The target is a DUF4174 domain-containing protein from Cytophagales.

Target sequence: MRQLLLLSMLLLPIDAQPAEPTLRQWLAERQWKNRIVLLYAPSANTPELRQQRQLFSADRPGLDERDLLVRELTADNLSATDRAYLSRTLDVPETGFQALLIGKDGGVKLRQSSPFTLKQLFSTIDGMYMRQQEMKKSRR

Starting binder: DEKNDERGLEVFRNWLKNNFDSKLKKAKKEKEKEALVEKLKREGKKFQELEGSIPKKLKDKMRKEAKKFLKKFGLEKFFDE

Predicted starting complex, target first:
């Protein structure tokens, strides 16, 4: 059966297959490039995720101007490695909704159990020294 | 890791260039140059603190980059004070 032969070829060593980056790696690759909003939720149907998407849809260009990336994480789709990273390193509770703002330096700037409003998010980012330097440069 | 440190250093190098390069090239008097070095020290401290807590190892590398930058103008001695 050709299906069995393809399955056997998929059993190659893990280092021979492309691997999805861990959350830690994904964040590290974006440090000094992007600000990150991490959204942790129990499932994809969590009402706070929908609420946050709606809030962000109101000013997509404003997010882009601030180099902001949004990463949604659901408890039912997390690897053991990423679950441990969230709980042990980022101090994200395993239950409920959590939103984090991570600055370009990799530090957590905001943490809350409700969605960020754009006003809250932008006022926090626009008060950062790096953001103020960015705004001086882009006036030209 | 090392890639992250280098990205942070590149951001800092560009900050030095964008804020101080032309001003240091145009400064004629020693008093003007000293004032620019003092401003560089103050603003460099703000750079390291406003986005959060930058690790000490990376702060030390940034300090070395600032000294290297000032050496191009013969001003590195004012930085160590």

All structures and binding effects described here are predicted by computation, and none has been measured.

Problem. How does the starting binder respond to R7L and G8M in helix 1, with E51Y in helix 2?

Solution. The predicted effect is negative, and the mutant has no reliable placement. Binder R7 had hydrogen-bonded to the backbone of target A28 and Q31, which a leucine side chain cannot do. G8 and E51 only grazed the target, so larger replacements might also crowd it. The parent sequence stays.

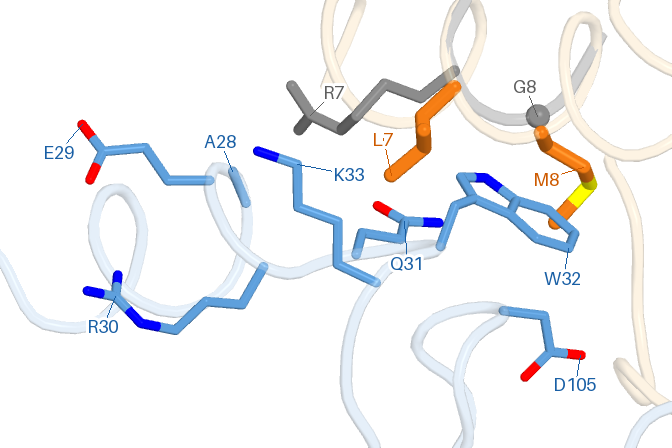
R7L and G8M are overlaid on the earlier pose near target Q31 and W32, with old side chains gray, new ones orange and target residues blue. Throughout, dashed lines are the polar contacts of just the one model drawn; the text goes by what most predictions agree on, which may be fewer bonds.

Problem. What do W15I in helix 1 and E51M in helix 2 do together?

Solution. Their predicted effect is positive, and this mutant becomes the parent sequence. Binder I15 gives up tryptophan's hydrogen bond to target Y129 but rests against Y129 and Q133. M51 lies on target W32, where the glutamate had only brushed D105 and K109. Binder F47 also reaches W32, V11 meets target M130, and R7 adds a bond to the backbone of target E29. Better nonpolar packing may explain the gain, though neither edit is isolated.

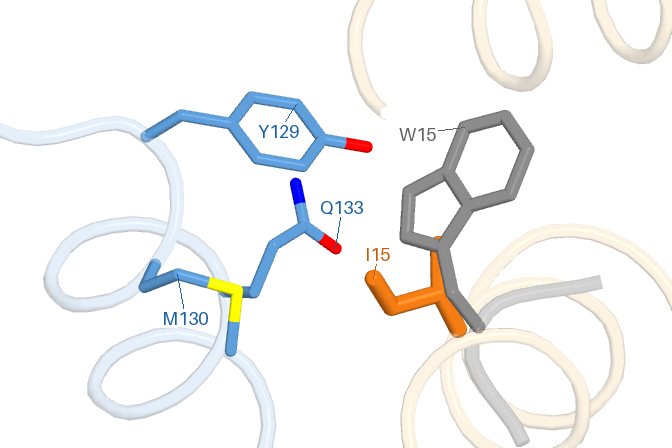
W15I is shown with target Y129, M130 and Q133.

Problem. What follows from N19D in helix 1, plus F47I and L50I in helix 2?

Solution. A strongly negative effect is predicted, with no dependable pose. Binder N19 had hydrogen-bonded to target Q133 and K136, F47 lay against W32, and L50 against D105, Y129 and M130. Aspartate lacks the amide's donor group, and isoleucine branches near the backbone, so both bonding and fit may suffer. The edits are dropped.

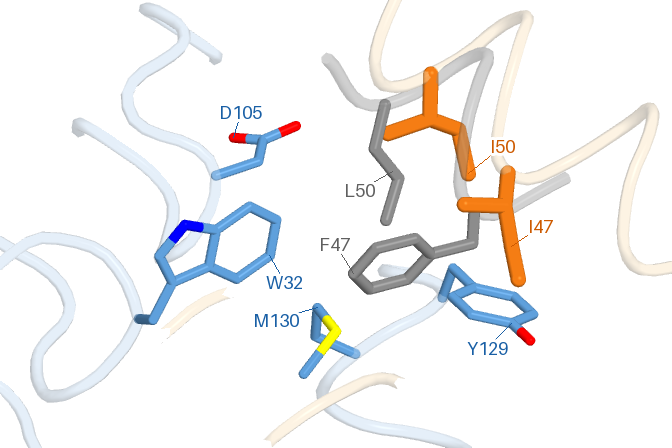
L50I and F47I are overlaid on the earlier pose beside target W32, D105, Y129 and M130.

Problem. How do V11I and I15M fare in helix 1?

Solution. The predicted effect is sharply negative, and neither is kept. Binder V11 had nestled against target W32 and M130, and I15 against Y129 and Q133, but the mutant cannot be placed with confidence. Both replacements are still hydrophobic, which suggests that size and shape matter here.

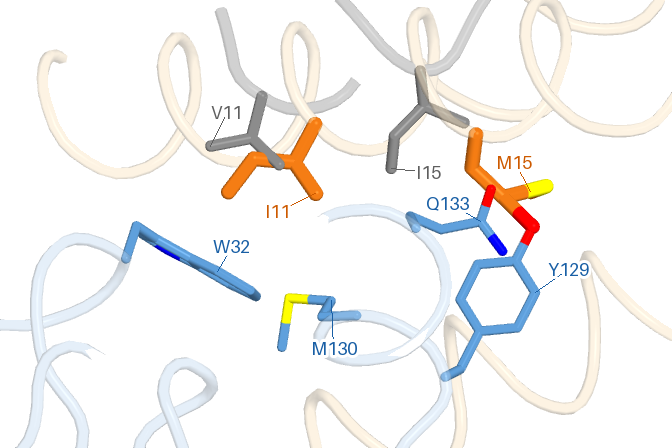
V11I and I15M appear with target W32, Y129, M130 and Q133.

Problem. What happens with N18S in helix 1 and E43K and F47W in helix 2?

Solution. The mutant is discarded for a large negative predicted effect, its position left uncertain. Binder E43 had a hydrogen bond to target Y129, and lysine cannot accept one. Tryptophan may be too broad for F47's place against target W32, while N18 had little contact to lose.

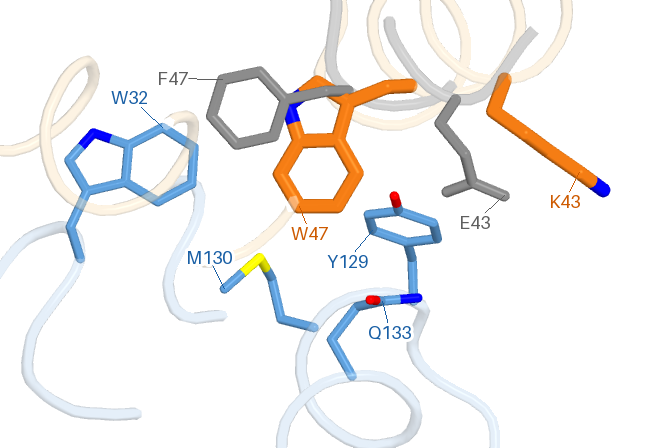
F47W and E43K are overlaid on the earlier pose near target W32 and Y129.

Problem. What does E43L do alone in helix 2?

Solution. Its predicted effect is strongly negative, so E43 stays. Leucine has no group to accept a hydrogen bond from the hydroxyl of target Y129, and no convincing complex emerges. This single edit suggests that the bond is an anchor, and its loss could also account for the result with E43K.

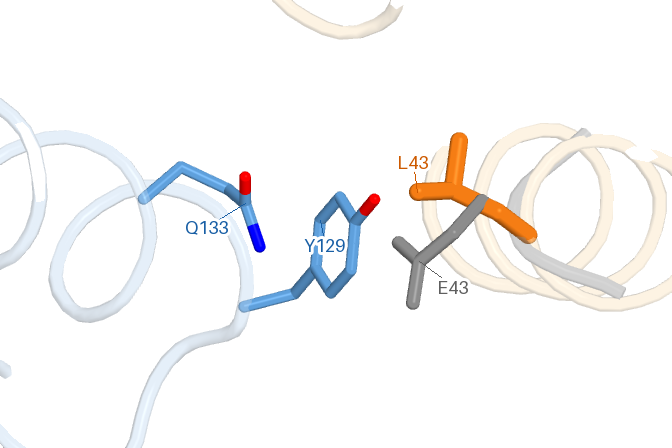
E43L is overlaid on the earlier pose beside target Y129 and Q133.

Problem. How does the binder take R7N and V11Y in helix 1, with L50Y in helix 2?

Solution. The prediction is heavily negative, and the parent sequence stands. Asparagine is probably too short to replace binder R7's bonds to the backbone of target A28, E29 and Q31. The tyrosines add rings where V11 and L50 already touched target M130, possibly overfilling the space. The mutant's pose is too uncertain to tell.

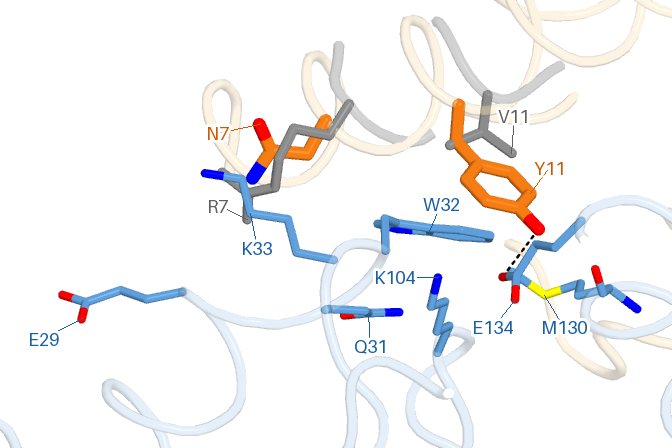
R7N and V11Y are shown with target residues including E29, Q31, W32 and M130.

Problem. What comes of N4T in helix 1 with F47V in helix 2?

Solution. A large negative effect is predicted, and both edits are set aside. Binder N4 had hydrogen-bonded to target Q31, and F47 had touched W32. Threonine and valine have less reach and favor helices only weakly, which may be why no trustworthy pose remains.

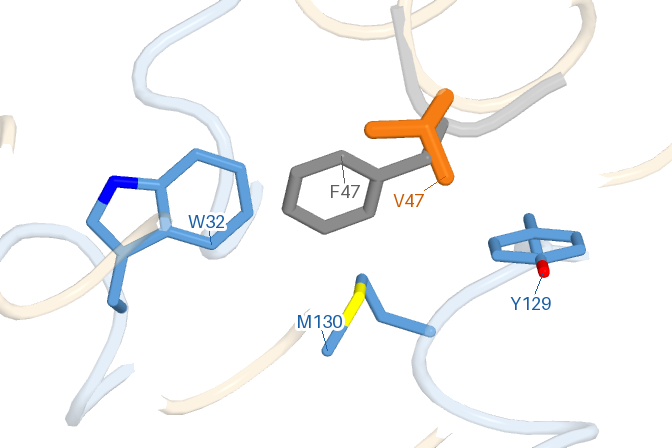
F47V is overlaid on the earlier pose near target W32, Y129 and M130.

Problem. What is the effect of N18L in helix 1, with K46H and L50N in helix 2?

Solution. It is predicted to be strongly negative, with the binding arrangement unresolved. Binder K46 had rested on target Y129, as a lysine's long carbon chain can, and L50 on D105, Y129 and M130. Histidine and asparagine may cover this largely nonpolar patch poorly. N18 was only at the fringe. Nothing is carried forward.

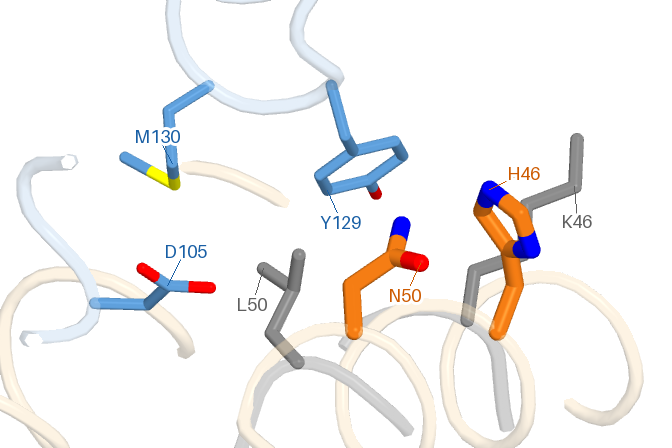
L50N and K46H are overlaid on the earlier pose beside target D105, Y129 and M130.

Problem. How do I15W and N18D in helix 1 combine with K56L in helix 3?

Solution. Their predicted effect is very negative, and they are not adopted. The mutant lacks a credible pose. Binder N18 and K56 had little or no contact, so suspicion falls on replacing I15 against target Y129 and Q133. Tryptophan was accommodated in the starting binder, however, so any misfit would depend on the other edits around it.

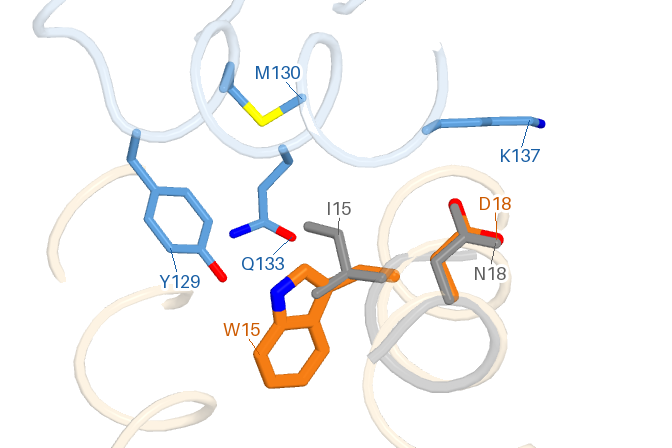
I15W and N18D are overlaid on the earlier pose near target Y129, Q133 and K137.

Problem. What about I15V and N19F in helix 1, with L50A in helix 2?

Solution. Here the predicted effect is steeply negative, and the parent sequence is retained. Valine and alanine remove carbon from two binder positions that touched target Y129, while phenylalanine cannot make N19's hydrogen bonds to target Q133 and K136. Any of these losses might explain why the pose becomes unreliable.

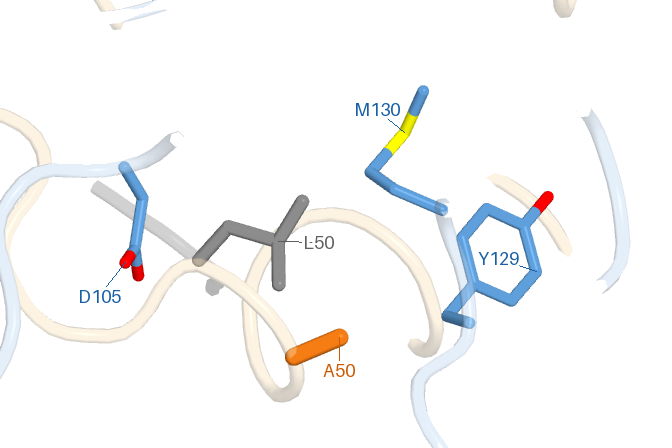
L50A is shown with target D105, Y129 and M130.

Problem. How do N18D in helix 1 and S53D in the loop after helix 2 perform?

Solution. The predicted effect is positive, and both enter the parent sequence. Binder N18 had only skimmed target K137 and R140, whereas D18 rests against K137 and forms a salt bridge with it. Position 53 has no lasting contact before or after. The charge pair is the likelier cause, and it suggests that N18D was not the trouble when combined with I15W and K56L.

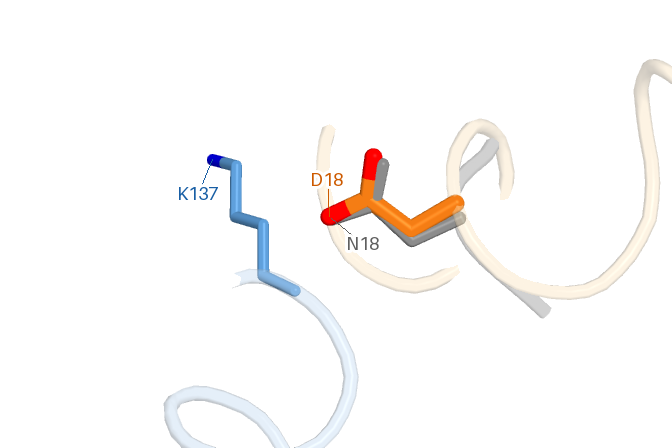
N18D appears beside target K137.

Problem. What do the neighboring helix 1 edits D18H and N19D produce?

Solution. They produce a large negative predicted effect and are rejected. Histidine removes the charge that paired binder D18 with target K137, and D19 loses the amide that bonded to target Q133 and K136. With no firm pose to inspect, it appears that moving the acid one position along is no substitute.

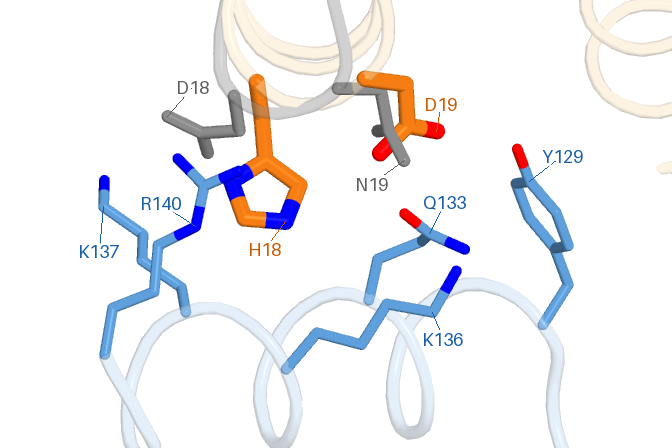
D18H and N19D are shown with target Q133, K136, K137 and R140.

Problem. How does V11I in helix 1 fare with K46V and L50M in helix 2?

Solution. The predicted effect is severely negative, so the parent sequence is unchanged. Binder V11 and L50 had both touched target W32 and M130, and K46 lay along Y129. Reshaping all three may spoil a close fit, as the mutant finds no assured position. V11I again comes with other edits, so its own share is unknown.

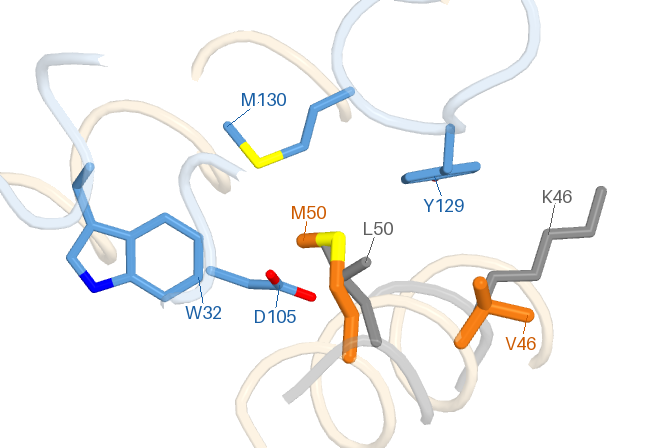
L50M and K46V appear with target W32, D105, Y129 and M130.

Problem. What does F12V do by itself in helix 1?

Solution. A strongly negative effect is predicted, and F12 is kept. The pose becomes doubtful even though binder F12 had no persistent contact with the target, so contacts do not explain the result. The ring may support the binder's own fold.

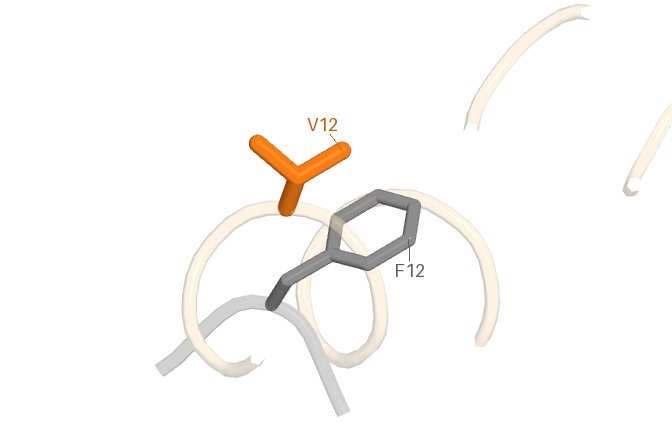
F12V is shown, with no target residue close enough to draw.

Problem. What does K59F do by itself in helix 3?

Solution. Its predicted effect is negative, and the mutant is not taken forward. Neither lysine nor phenylalanine makes lasting contact with the target here, which leaves the decline unexplained by the interface.

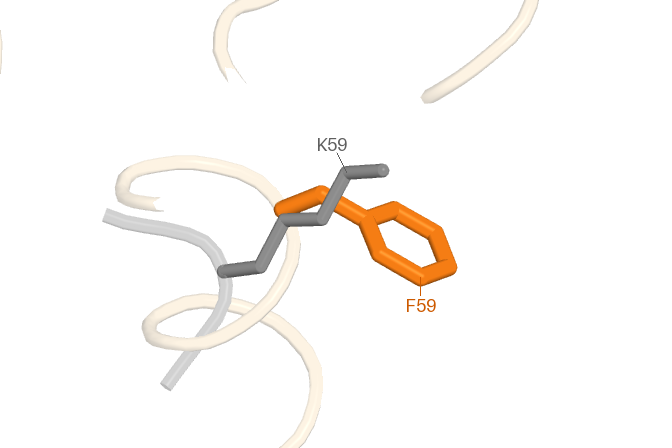
K59F is shown, with no target residue within drawing distance.

Problem. What if N14K in helix 1, M51E in helix 2 and K59F in helix 3 come together?

Solution. The predicted effect is strongly positive, and all three join the parent sequence. Binder M51 had rested on target W32. The restored E51 instead lies against target D105 and M130, hydrogen-bonds to the backbone of Y129 and M130, and bonds through its own backbone to K109. Binder F47 shifts from W32 to target Y129 and M130, N4 gains a backbone bond to W32, and L50 loses its contacts with D105 and M130.

F59 still makes no steady contact, and both binder K14 and E51 sit near like charges, target K137 and D105 respectively. The new hydrogen bonds are therefore the most plausible source of the gain. Yet E51 made none of them in the starting binder, so its value seems to depend on context.

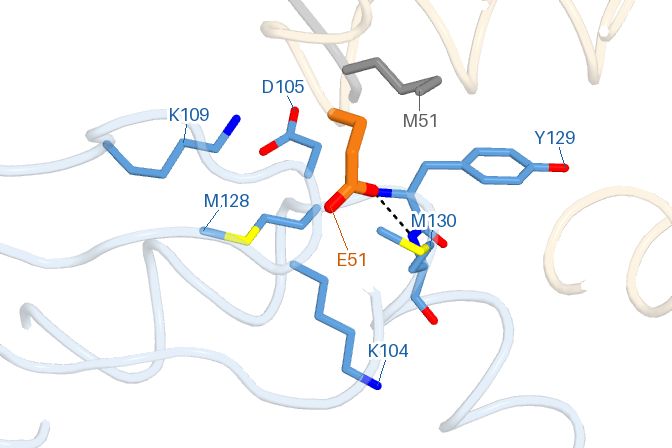
M51E is shown with the old binder overlaid on the new pose, near target D105, K109, Y129 and M130.

Problem. How does the binder respond to I15T in helix 1 and M62Y in helix 3?

Solution. The predicted effect is deeply negative, and both are discarded. Threonine puts a smaller, polar side chain where binder I15 met target Y129 and Q133. Tyrosine adds bulk where M62 just grazed target W32. Either could be why the complex is no longer modelled reliably.

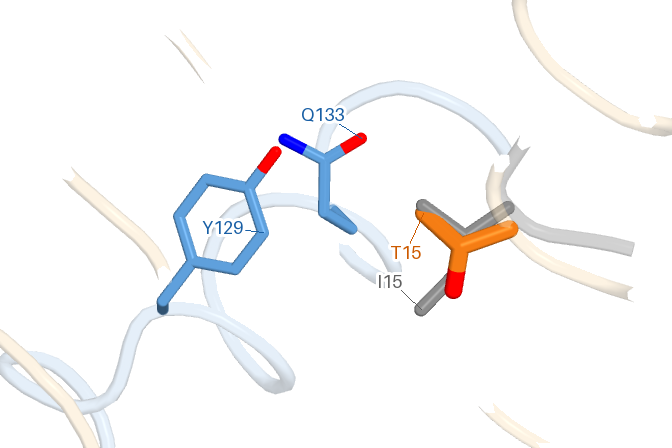
I15T appears with target Y129 and Q133.

Problem. What does G44A do in helix 2?

Solution. A positive effect is predicted, and the edit is kept. Neither residue has a steady target contact, although binder V11 gains one with target W32. Alanine favors a helix more than glycine does, so it may steady the neighboring E43 and F47.

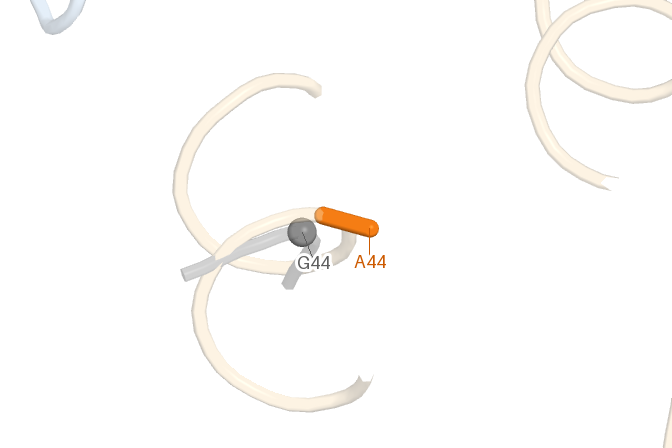
G44A is shown, with no target residue near enough to draw.

This last mutant is the best overall, with a confidently modelled interface and a large positive predicted effect relative to the start. It carries N14K, W15I, N18D, G44A, S53D and K59F, with position 51 back at glutamate.

Final binder: DEKNDERGLEVFRKILKDNFDSKLKKAKKEKEKEALVEKLKREAKKFQELEGDIPKKLFDKMRKEAKKFLKKFGLEKFFDE

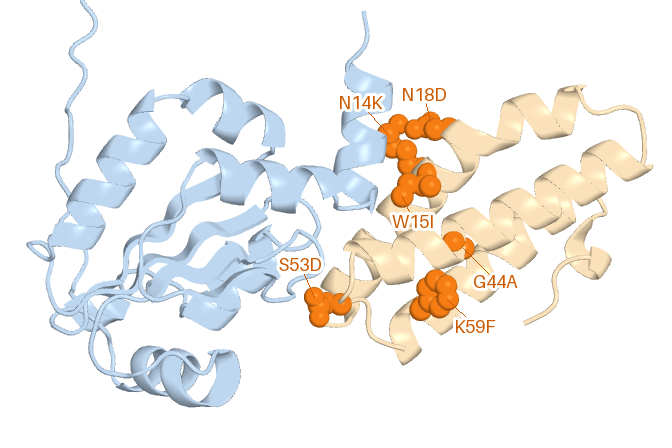
The final complex is shown with the target pale blue, the binder pale orange and side chains that differ from the start as orange spheres.

The predictions favor a binder that covers target W32, Y129 and M130 with closely fitted side chains. Binder V11, I54 and L58 supply aliphatic contacts to W32, while I15, F47, L50 and the long chain of K46 gather around Y129. V11 and F47 also meet M130.

Around this patch they favor specific polar partners: N4 and R7 for the target backbone around A28 to W32, an amide at 19 for Q133, and acids at 18 for K137, at 43 for the Y129 hydroxyl and at 51 for the backbone of Y129 and M130. In the final model, binder D53 also forms a salt bridge with target K109. Away from the contact surface, F12 and A44 are preferred.

The clearest edits to avoid are E43L and F12V. The predictions also discourage shortening R7, replacing N19 and reshaping V11, I15, F47 or L50, although that evidence comes from mutants with several edits at once.